Interviewer: The target is bacterial DNA polymerase III subunit epsilon: MNSEILKEIITTPMPYGKYKGTMIADLPSYYLEWFSTQGFPKGKLGMLLATTFEIKTNGLQEIIDKLKEYVSQES

The starting nanobody, numbered sequentially along its chain, is: QVQLVESGGGPVEAGGSLRLSCAASGRTDGIQFMAWFRQAPGKEREFLSVLIYGRGFTSIADSVKGRFTMSRDPAKITVYLQMNGLKPEDTAVYYCAAFVFFERSDEEFLVPSIDWGQGTQVTVSS

A model of the two together, with the target as the first chain:
Amino acid sequence: MNSEILKEIITTPMPYGKYKGTMIADLPSYYLEWFSTQGFPKGKLGMLLATTFEIKTNGLQEIIDKLKEYVSQES
Amino acid sequence: QVQLVESGGGPVEAGGSLRLSCAASGRTDGIQFMAWFRQAPGKEREFLSVLIYGRGFTSIADSVKGRFTMSRDPAKITVYLQMNGLKPEDTAVYYCAAFVFFERSDEEFLVPSIDWGQGTQVTVSS
Repeated sequence: MNSEILKEIITTPMPYGKYKGTMIADLPSYYLEWFSTQGFPKGKLGMLLATTFEIKTNGLQEIIDKLKEYVSQES
Repeated sequence: QVQLVESGGGPVEAGGSLRLSCAASGRTDGIQFMAWFRQAPGKEREFLSVLIYGRGFTSIADSVKGRFTMSRDPAKITVYLQMNGLKPEDTAVYYCAAFVFFERSDEEFLVPSIDWGQGTQVTVSS
């Protein structure tokens, strides 16, 4: 099991595009949907985007909020 | 693919307690977190709790904090929801969910997926 990806969506900024600098977990759903229709990037960035998209499209935003609390407690 | 089986629901009197179980089977090594939700008739599905595997972190929704607690079995991929002080408004179908990464042999990256159990009915009589 690998919980580091869940922490990484909260701590990794988008490296390019309209939302450059915004943490991936904070990207709006319509922007993530755009990636889902075009294909997520290969590699780590694509996994972070797809993870965030899957969480948000299943109505699990409160889990992202709880993960943010968890990450802040570890720092 | 992860199969989730909830159990422990049923009728209970107001003020009583129930312990729900969710047993995970199949490709469980990719599970990142497991969560409990409920859905009452005519209402939207409500988040109750989450447990993040590997870190032991748990969190409970404010609406049930103090009455519900989430825990895991130390030996197997099973999570529990202990529900105390039950009220008629707790009547709902309770669902377990697992967030899972799995590897596709020919794609070399992790695929995120949410798997849901079938639900277990909790009915709290006044």

Designer: All structures and binding outcomes here are predicted from modelled complexes, not measured.

Interviewer: The first trial makes I52N and Y53H in the binder's CDR2, where Ile52 rests against target Leu67 and Tyr53 against target Met1. What is the verdict?

Designer: Unfavourable; predicted binding goes down. The variant has no reliable placement on the target, so its contacts are unknown. Polar asparagine may be a poor partner for that leucine.

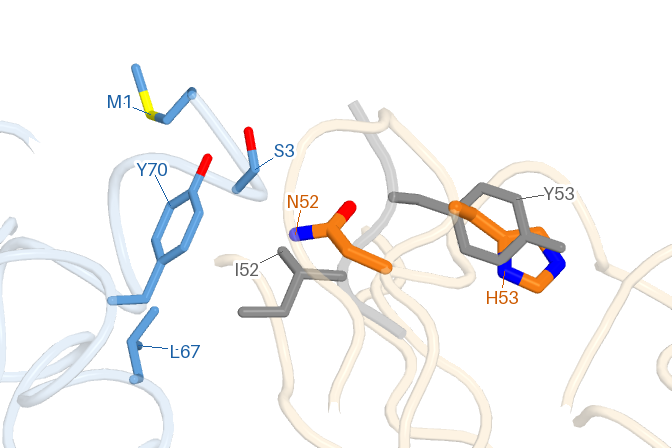
I52N and Y53H near target Met1 and Leu67, with old side chains gray, new ones orange and target residues blue. Throughout, dashed lines are the polar contacts of just the one model drawn; the text counts only contacts that most of the models share.

Interviewer: In CDR1, Ile31 grazes target Met1, while Phe33 meets target Leu6, Leu60 and Ile63. Is I31R with F33I an improvement?

Designer: No, a predicted regression, and the binding geometry is uncertain. Isoleucine may cover that hydrophobic patch less well than a ring, though the arginine could also contribute.

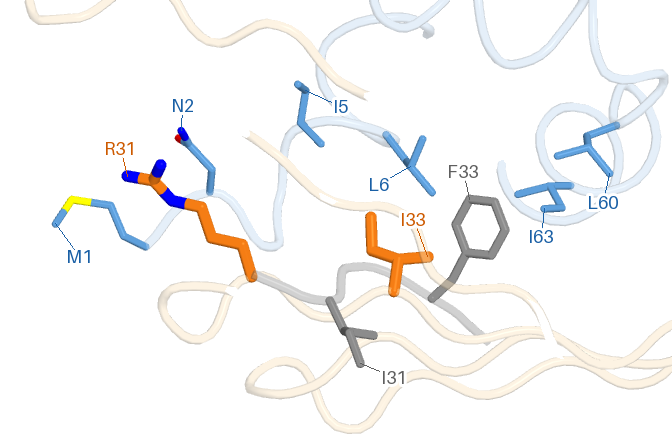
I31R and F33I near target Met1, Leu6, Leu60 and Ile63.

Interviewer: In CDR3, Phe102 has no lasting contact, and Ile114 touches target Glu54, Asn58 and Leu60. Is binding better after F102S and I114V, or not?

Designer: Better, yes, as predicted, so this becomes the parent for further edits. Binder Val114 keeps target Asn58 and Leu60, Ser102 stays unengaged, and Phe101 gains target Asn2. Valine may fit more easily, but either edit could be responsible.

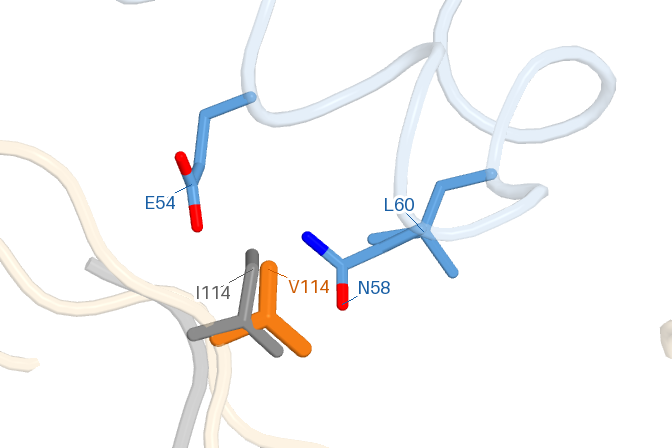
I114V beside target Glu54, Asn58 and Leu60.

Interviewer: Binder Phe57 lies against target Tyr70, and Val114 against target Asn58 and Leu60. Is F57Y with V114I better, worse or the same as the parent?

Designer: Worse, by prediction. The new tyrosine keeps target Tyr70 and isoleucine regains target Glu54, but binder Phe33 loses target Leu60 and Phe101 loses target Asn2. That fits a preference for the smaller valine without isolating it.

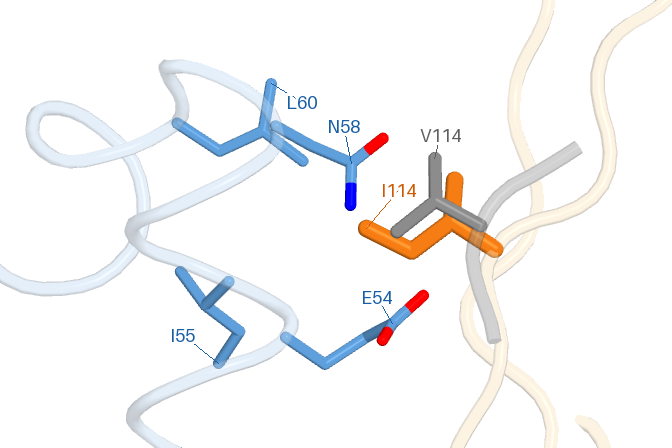
V114I beside target Glu54, Ile55, Asn58 and Leu60.

Interviewer: Binder Phe33 covers target Leu6, Leu60 and Ile63, and Leu110 meets target Met47. Tell me plainly whether F33M with L110K helps or harms.

Designer: It harms predicted binding. Methionine misses target Leu60, lysine only brushes target Met1 and Met47, and binder Gln32 loses target Asn2 and Ser3. Both edits plausibly thin the hydrophobic packing.

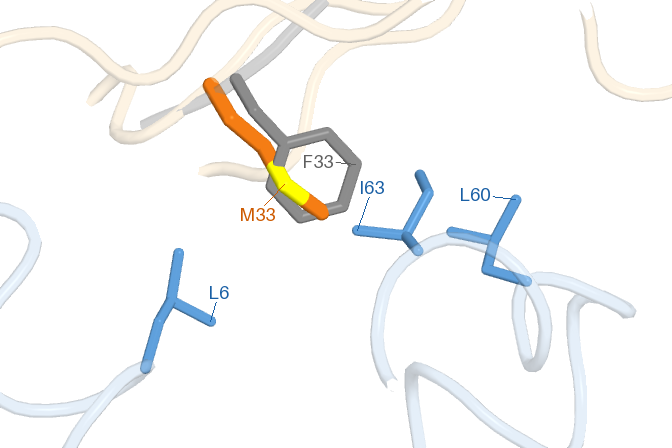
F33M among target Leu6, Leu60 and Ile63.

Interviewer: Binder Phe99 contacts target Leu6, Thr51, Glu54 and Ile55, while Ser113 skims that glutamate. Does F99S with S113G do anything to binding?

Designer: Yes, it greatly weakens predicted binding. Binder Ser99 holds no stable contact, Gly113 still skims the glutamate, and Phe101 and Phe109 lose packing. Serine is probably too small and polar for this helical surface, although glycine may also loosen the loop.

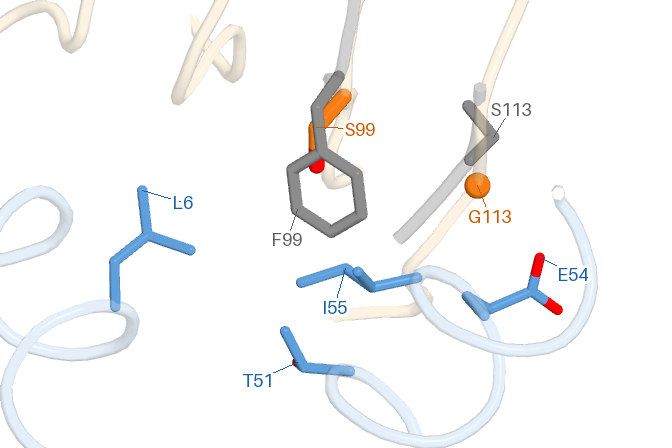
F99S and S113G near target Leu6, Thr51, Glu54 and Ile55.

Interviewer: In CDR2, Phe57 meets target Tyr70 and Ser59 meets target Lys66. What verdict would you give F57A with S59A?

Designer: Unfavourable; computed binding drops. Both alanines keep those partners, but binder Phe47 loses target Lys66, and binder Val114 and Trp116 lose target Leu60. The trimming may shift how the whole binder sits.

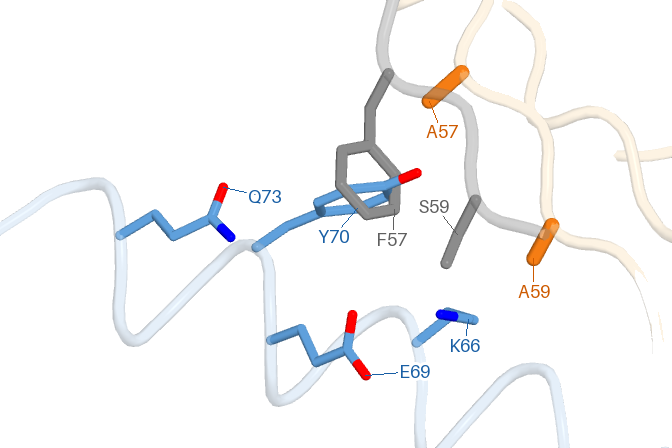
F57A and S59A near target Lys66 and Tyr70.

Interviewer: Binder Ile52 touches target Leu67, while Arg55 forms salt bridges with target Glu4 and Glu74 and leans on target Tyr70. Does I52W with R55D represent an improvement?

Designer: Yes, a predicted improvement, and both edits enter the parent. Binder Trp52 spans target Leu67 and Tyr70, and Asp55 hydrogen-bonds to that tyrosine. The broader ring and new bond may outweigh losing the salt bridges and placing a negative charge near target Glu74.

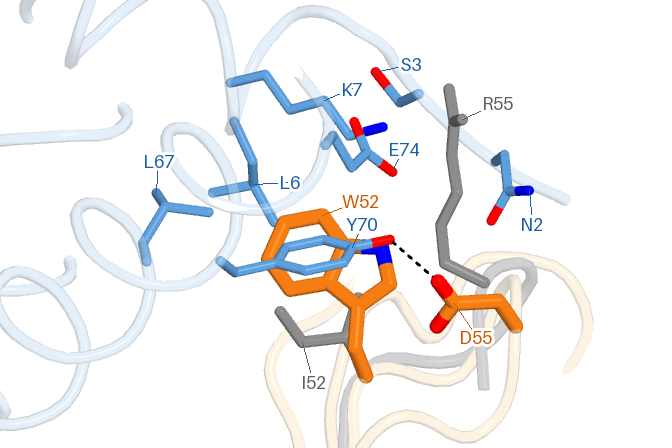
I52W and R55D near target Leu67, Tyr70 and Glu74.

Interviewer: Binder Gln32 hydrogen-bonds to the backbone of target Ser3 and touches target Leu6; Ser113 grazes target Glu54. Is binding better after Q32R and S113Y?

Designer: No, it's predicted to be worse. Arginine bonds to the backbone of target Asn2 instead and keeps target Leu6, while tyrosine still only grazes the glutamate. These contacts don't explain the decline.

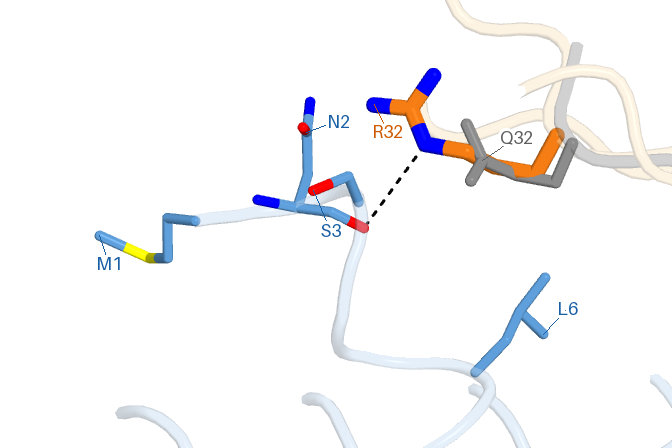
Q32R beside target Asn2, Ser3 and Leu6.

Interviewer: Binder Phe57 rests on target Tyr70, and Phe99 on target Leu6, Thr51 and Ile55. Is F57K with F99L better, worse or the same?

Designer: Better in the predictions, and both edits carry forward. Lysine hardly reaches target Tyr70, and leucine keeps only target Ile55. Binder Val114 gains target Glu54, while Phe33 loses target Leu6. The gain isn't evident from the contacts, but leucine apparently supplies enough hydrophobic bulk.

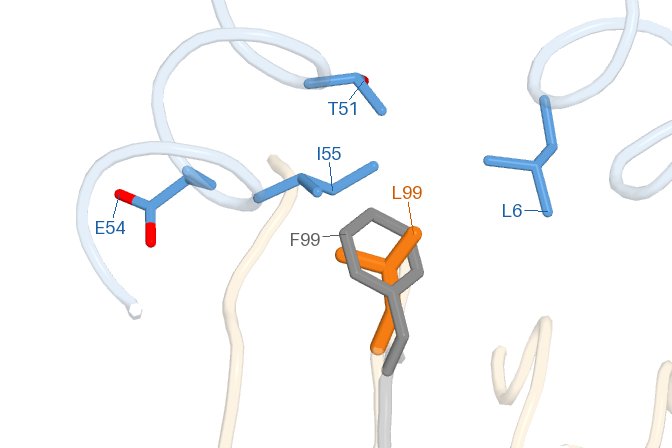
F99L near target Leu6, Thr51, Glu54 and Ile55.

Interviewer: Binder Gly54 just brushes target Ser3, as Ser113 does target Glu54. Plainly, does G54S with S113G help or harm?

Designer: Neither, really; predicted binding is about level, so the parent stays. Binder Ser54 lightly touches target Ser3 and Tyr70, and Gly113 still brushes the glutamate. Both positions seem peripheral.

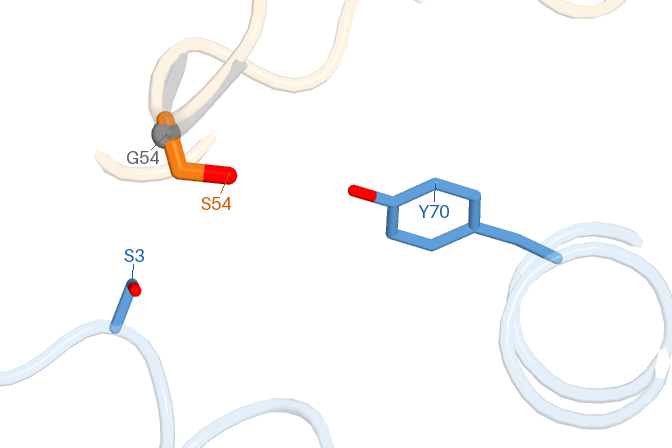
G54S near target Ser3 and Tyr70.

Interviewer: Binder Trp52 now reaches target Leu6, Ile63, Lys66, Leu67 and Tyr70, while Lys57 skims that tyrosine. Does W52M with K57I affect binding at all?

Designer: Yes, it weakens modelled binding. Methionine retains only target Leu67, though isoleucine settles against target Tyr70. A likely cost is losing the broad indole ring, which bridges target helices that the slender methionine does not.

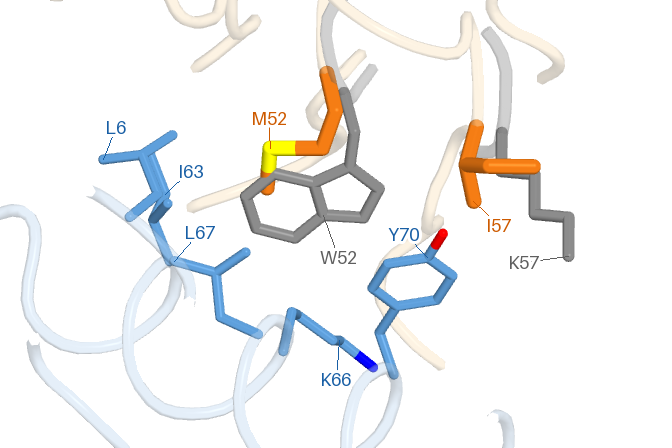
W52M and K57I near target Leu6, Ile63, Lys66, Leu67 and Tyr70.

Interviewer: In CDR3, Val100 has no consistent partner, and Phe101 contacts target Asn2, Ile5 and Thr51. Your verdict on V100T with F101Y?

Designer: Neutral; predicted binding is essentially flat, and neither edit is kept. Tyrosine sits against target Met1, Ile5 and Thr51, hydrogen-bonding to the threonine. That bond may merely repay the cost of taking the hydroxyl out of water.

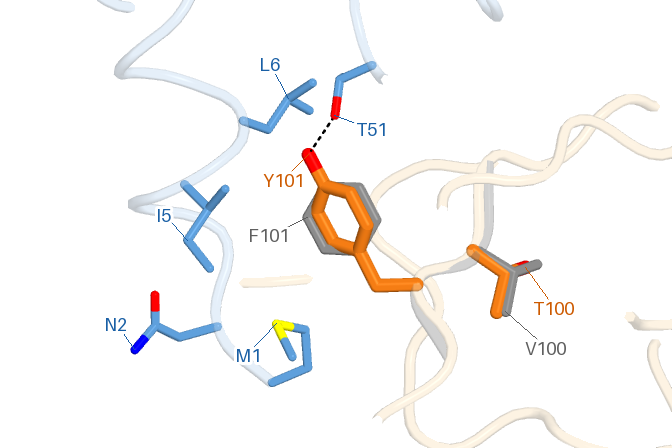
F101Y and V100T near target Met1, Ile5 and Thr51.

Interviewer: Binder Gln32 touches target Asn2, and Leu110 touches target Met47. Is Q32R with L110N an improvement?

Designer: No, a computed regression. Both contacts persist, arginine adds target Leu6, and asparagine hydrogen-bonds to target Asn2. Putting charged or polar groups against hydrophobic side chains may cost more than the added contacts return.

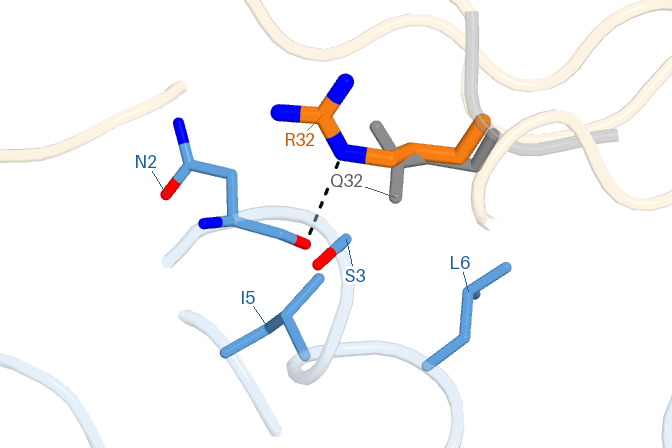
Q32R near target Asn2, Ser3, Ile5 and Leu6.

Interviewer: In CDR1, Asp29 has no stable contact, while Gln32 meets target Asn2. Is binding better after D29S and Q32F, or not?

Designer: It's predicted to be far worse. Serine grazes target Met1, and phenylalanine spreads over target Met1, Asn2, Ile5 and Leu6. Meanwhile, binder Trp52 loses target Tyr70 and Phe109 loses target Met47. The new ring may push the binder out of position, though removing the aspartate could matter too.

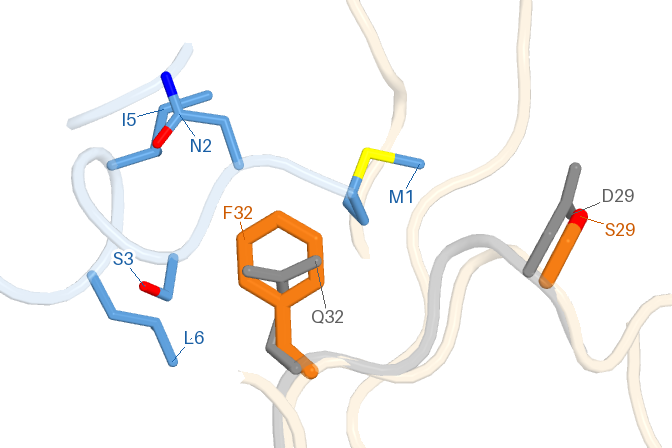
Q32F and D29S near target Met1, Asn2, Ile5 and Leu6.

Interviewer: Binder Phe109 lies on target Met47, and Ser113 skims target Glu54. Is F109S with S113G better, worse or the same as the parent?

Designer: About the same by prediction, so the parent stands. Binder Ser109 makes no lasting contact, and Gly113 remains marginal. The ring's contact with the methionine appears dispensable.

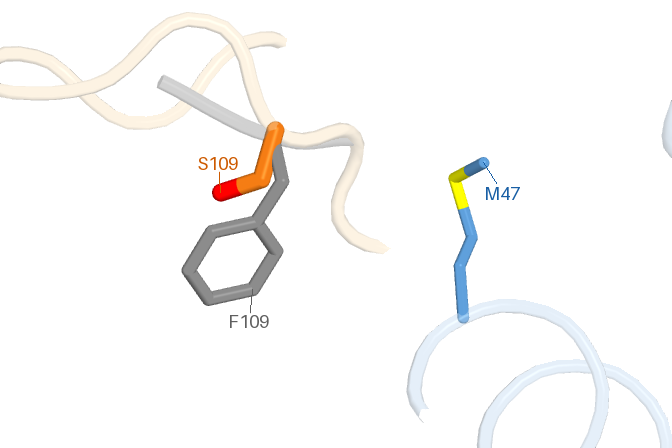
F109S near target Met47.

Interviewer: Binder Ser59 meets target Lys66, and Phe101 covers target Asn2, Ile5 and Thr51. Tell me whether S59F with F101L helps or harms.

Designer: It harms expected binding. Binder Phe59 reaches target Lys66 and Tyr70, but Leu101 keeps only target Ile5. The lost aromatic coverage may be responsible, or the added bulk in CDR2.

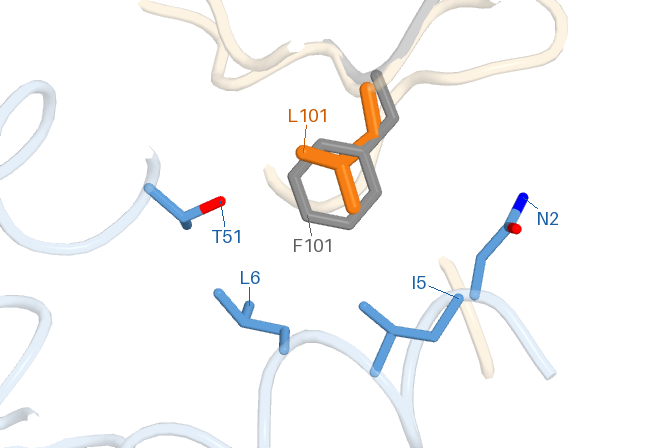
F101L near target Asn2, Ile5 and Thr51.

Interviewer: Binder Phe101 has those same partners, and Val114 touches target Glu54, Asn58 and Leu60. Does F101N with V114T do anything to binding?

Designer: Yes, it weakens it in the predictions. Asparagine scarcely reaches target Ile5 and Thr51. Threonine hydrogen-bonds to target Glu54 and Asn58 but leaves target Leu60, and binder Trp116 loses its bond to target Asn58. The polar bonds apparently cannot replace the hydrophobic packing.

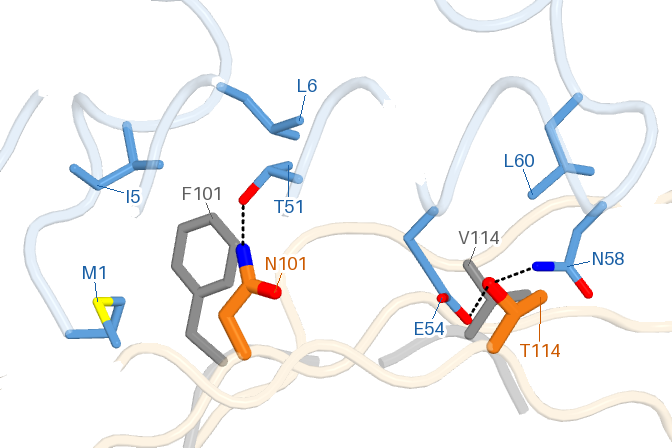
V114T and F101N near target Ile5, Thr51, Glu54, Asn58 and Leu60.

Interviewer: Which design comes out best overall?

Designer: The one carrying I52W, R55D, F57K, F99L, F102S and I114V. Its interface is confidently modelled, and it is predicted to bind far better than the start. Its sequence is: QVQLVESGGGPVEAGGSLRLSCAASGRTDGIQFMAWFRQAPGKEREFLSVLWYGDGKTSIADSVKGRFTMSRDPAKITVYLQMNGLKPEDTAVYYCAALVFSERSDEEFLVPSVDWGQGTQVTVSS

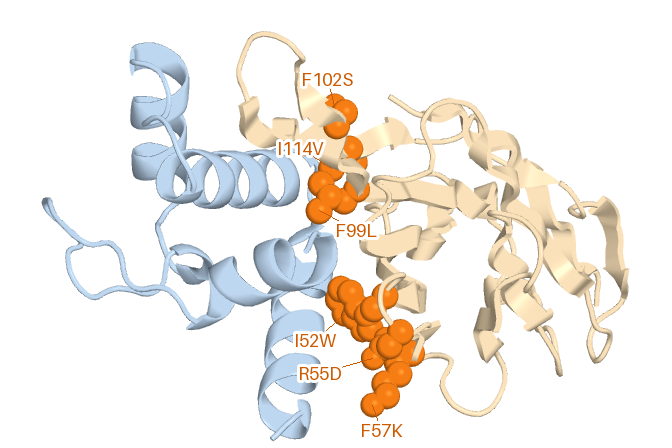
The final complex, with the target pale blue, the binder pale orange and side chains that differ from the start as orange spheres.

Interviewer: What does this target want from a binder?

Designer: The predictions favour hydrophobic coverage of its helices. Binder Phe33 and Val50, with framework Phe37, Phe47 and Trp116, surround target Leu60 and Ile63. A broad aromatic at binder position 52 extends that coverage to target Leu6, Leu67 and Tyr70, with binder Asp55 hydrogen-bonding to the tyrosine.

In CDR3, they favour a hydrophobic residue such as leucine at 99 against target Ile55, an aromatic at 101 against target Ile5 and Thr51, leucine at 110 against target Met47, and compact valine at 114 against target Leu60. Binder positions 57, 102 and 109 seem not to need rings.

They disfavour small polar residues at binder positions 52, 99 and 101, polar or charged ones at 110, replacing Phe33, and arginine or phenylalanine in place of Gln32. Because the edits come in pairs, these individual preferences remain inferences. Avoid adding contacts at the expense of the central hydrophobic fit, since extra contacts alone do not ensure better predicted binding.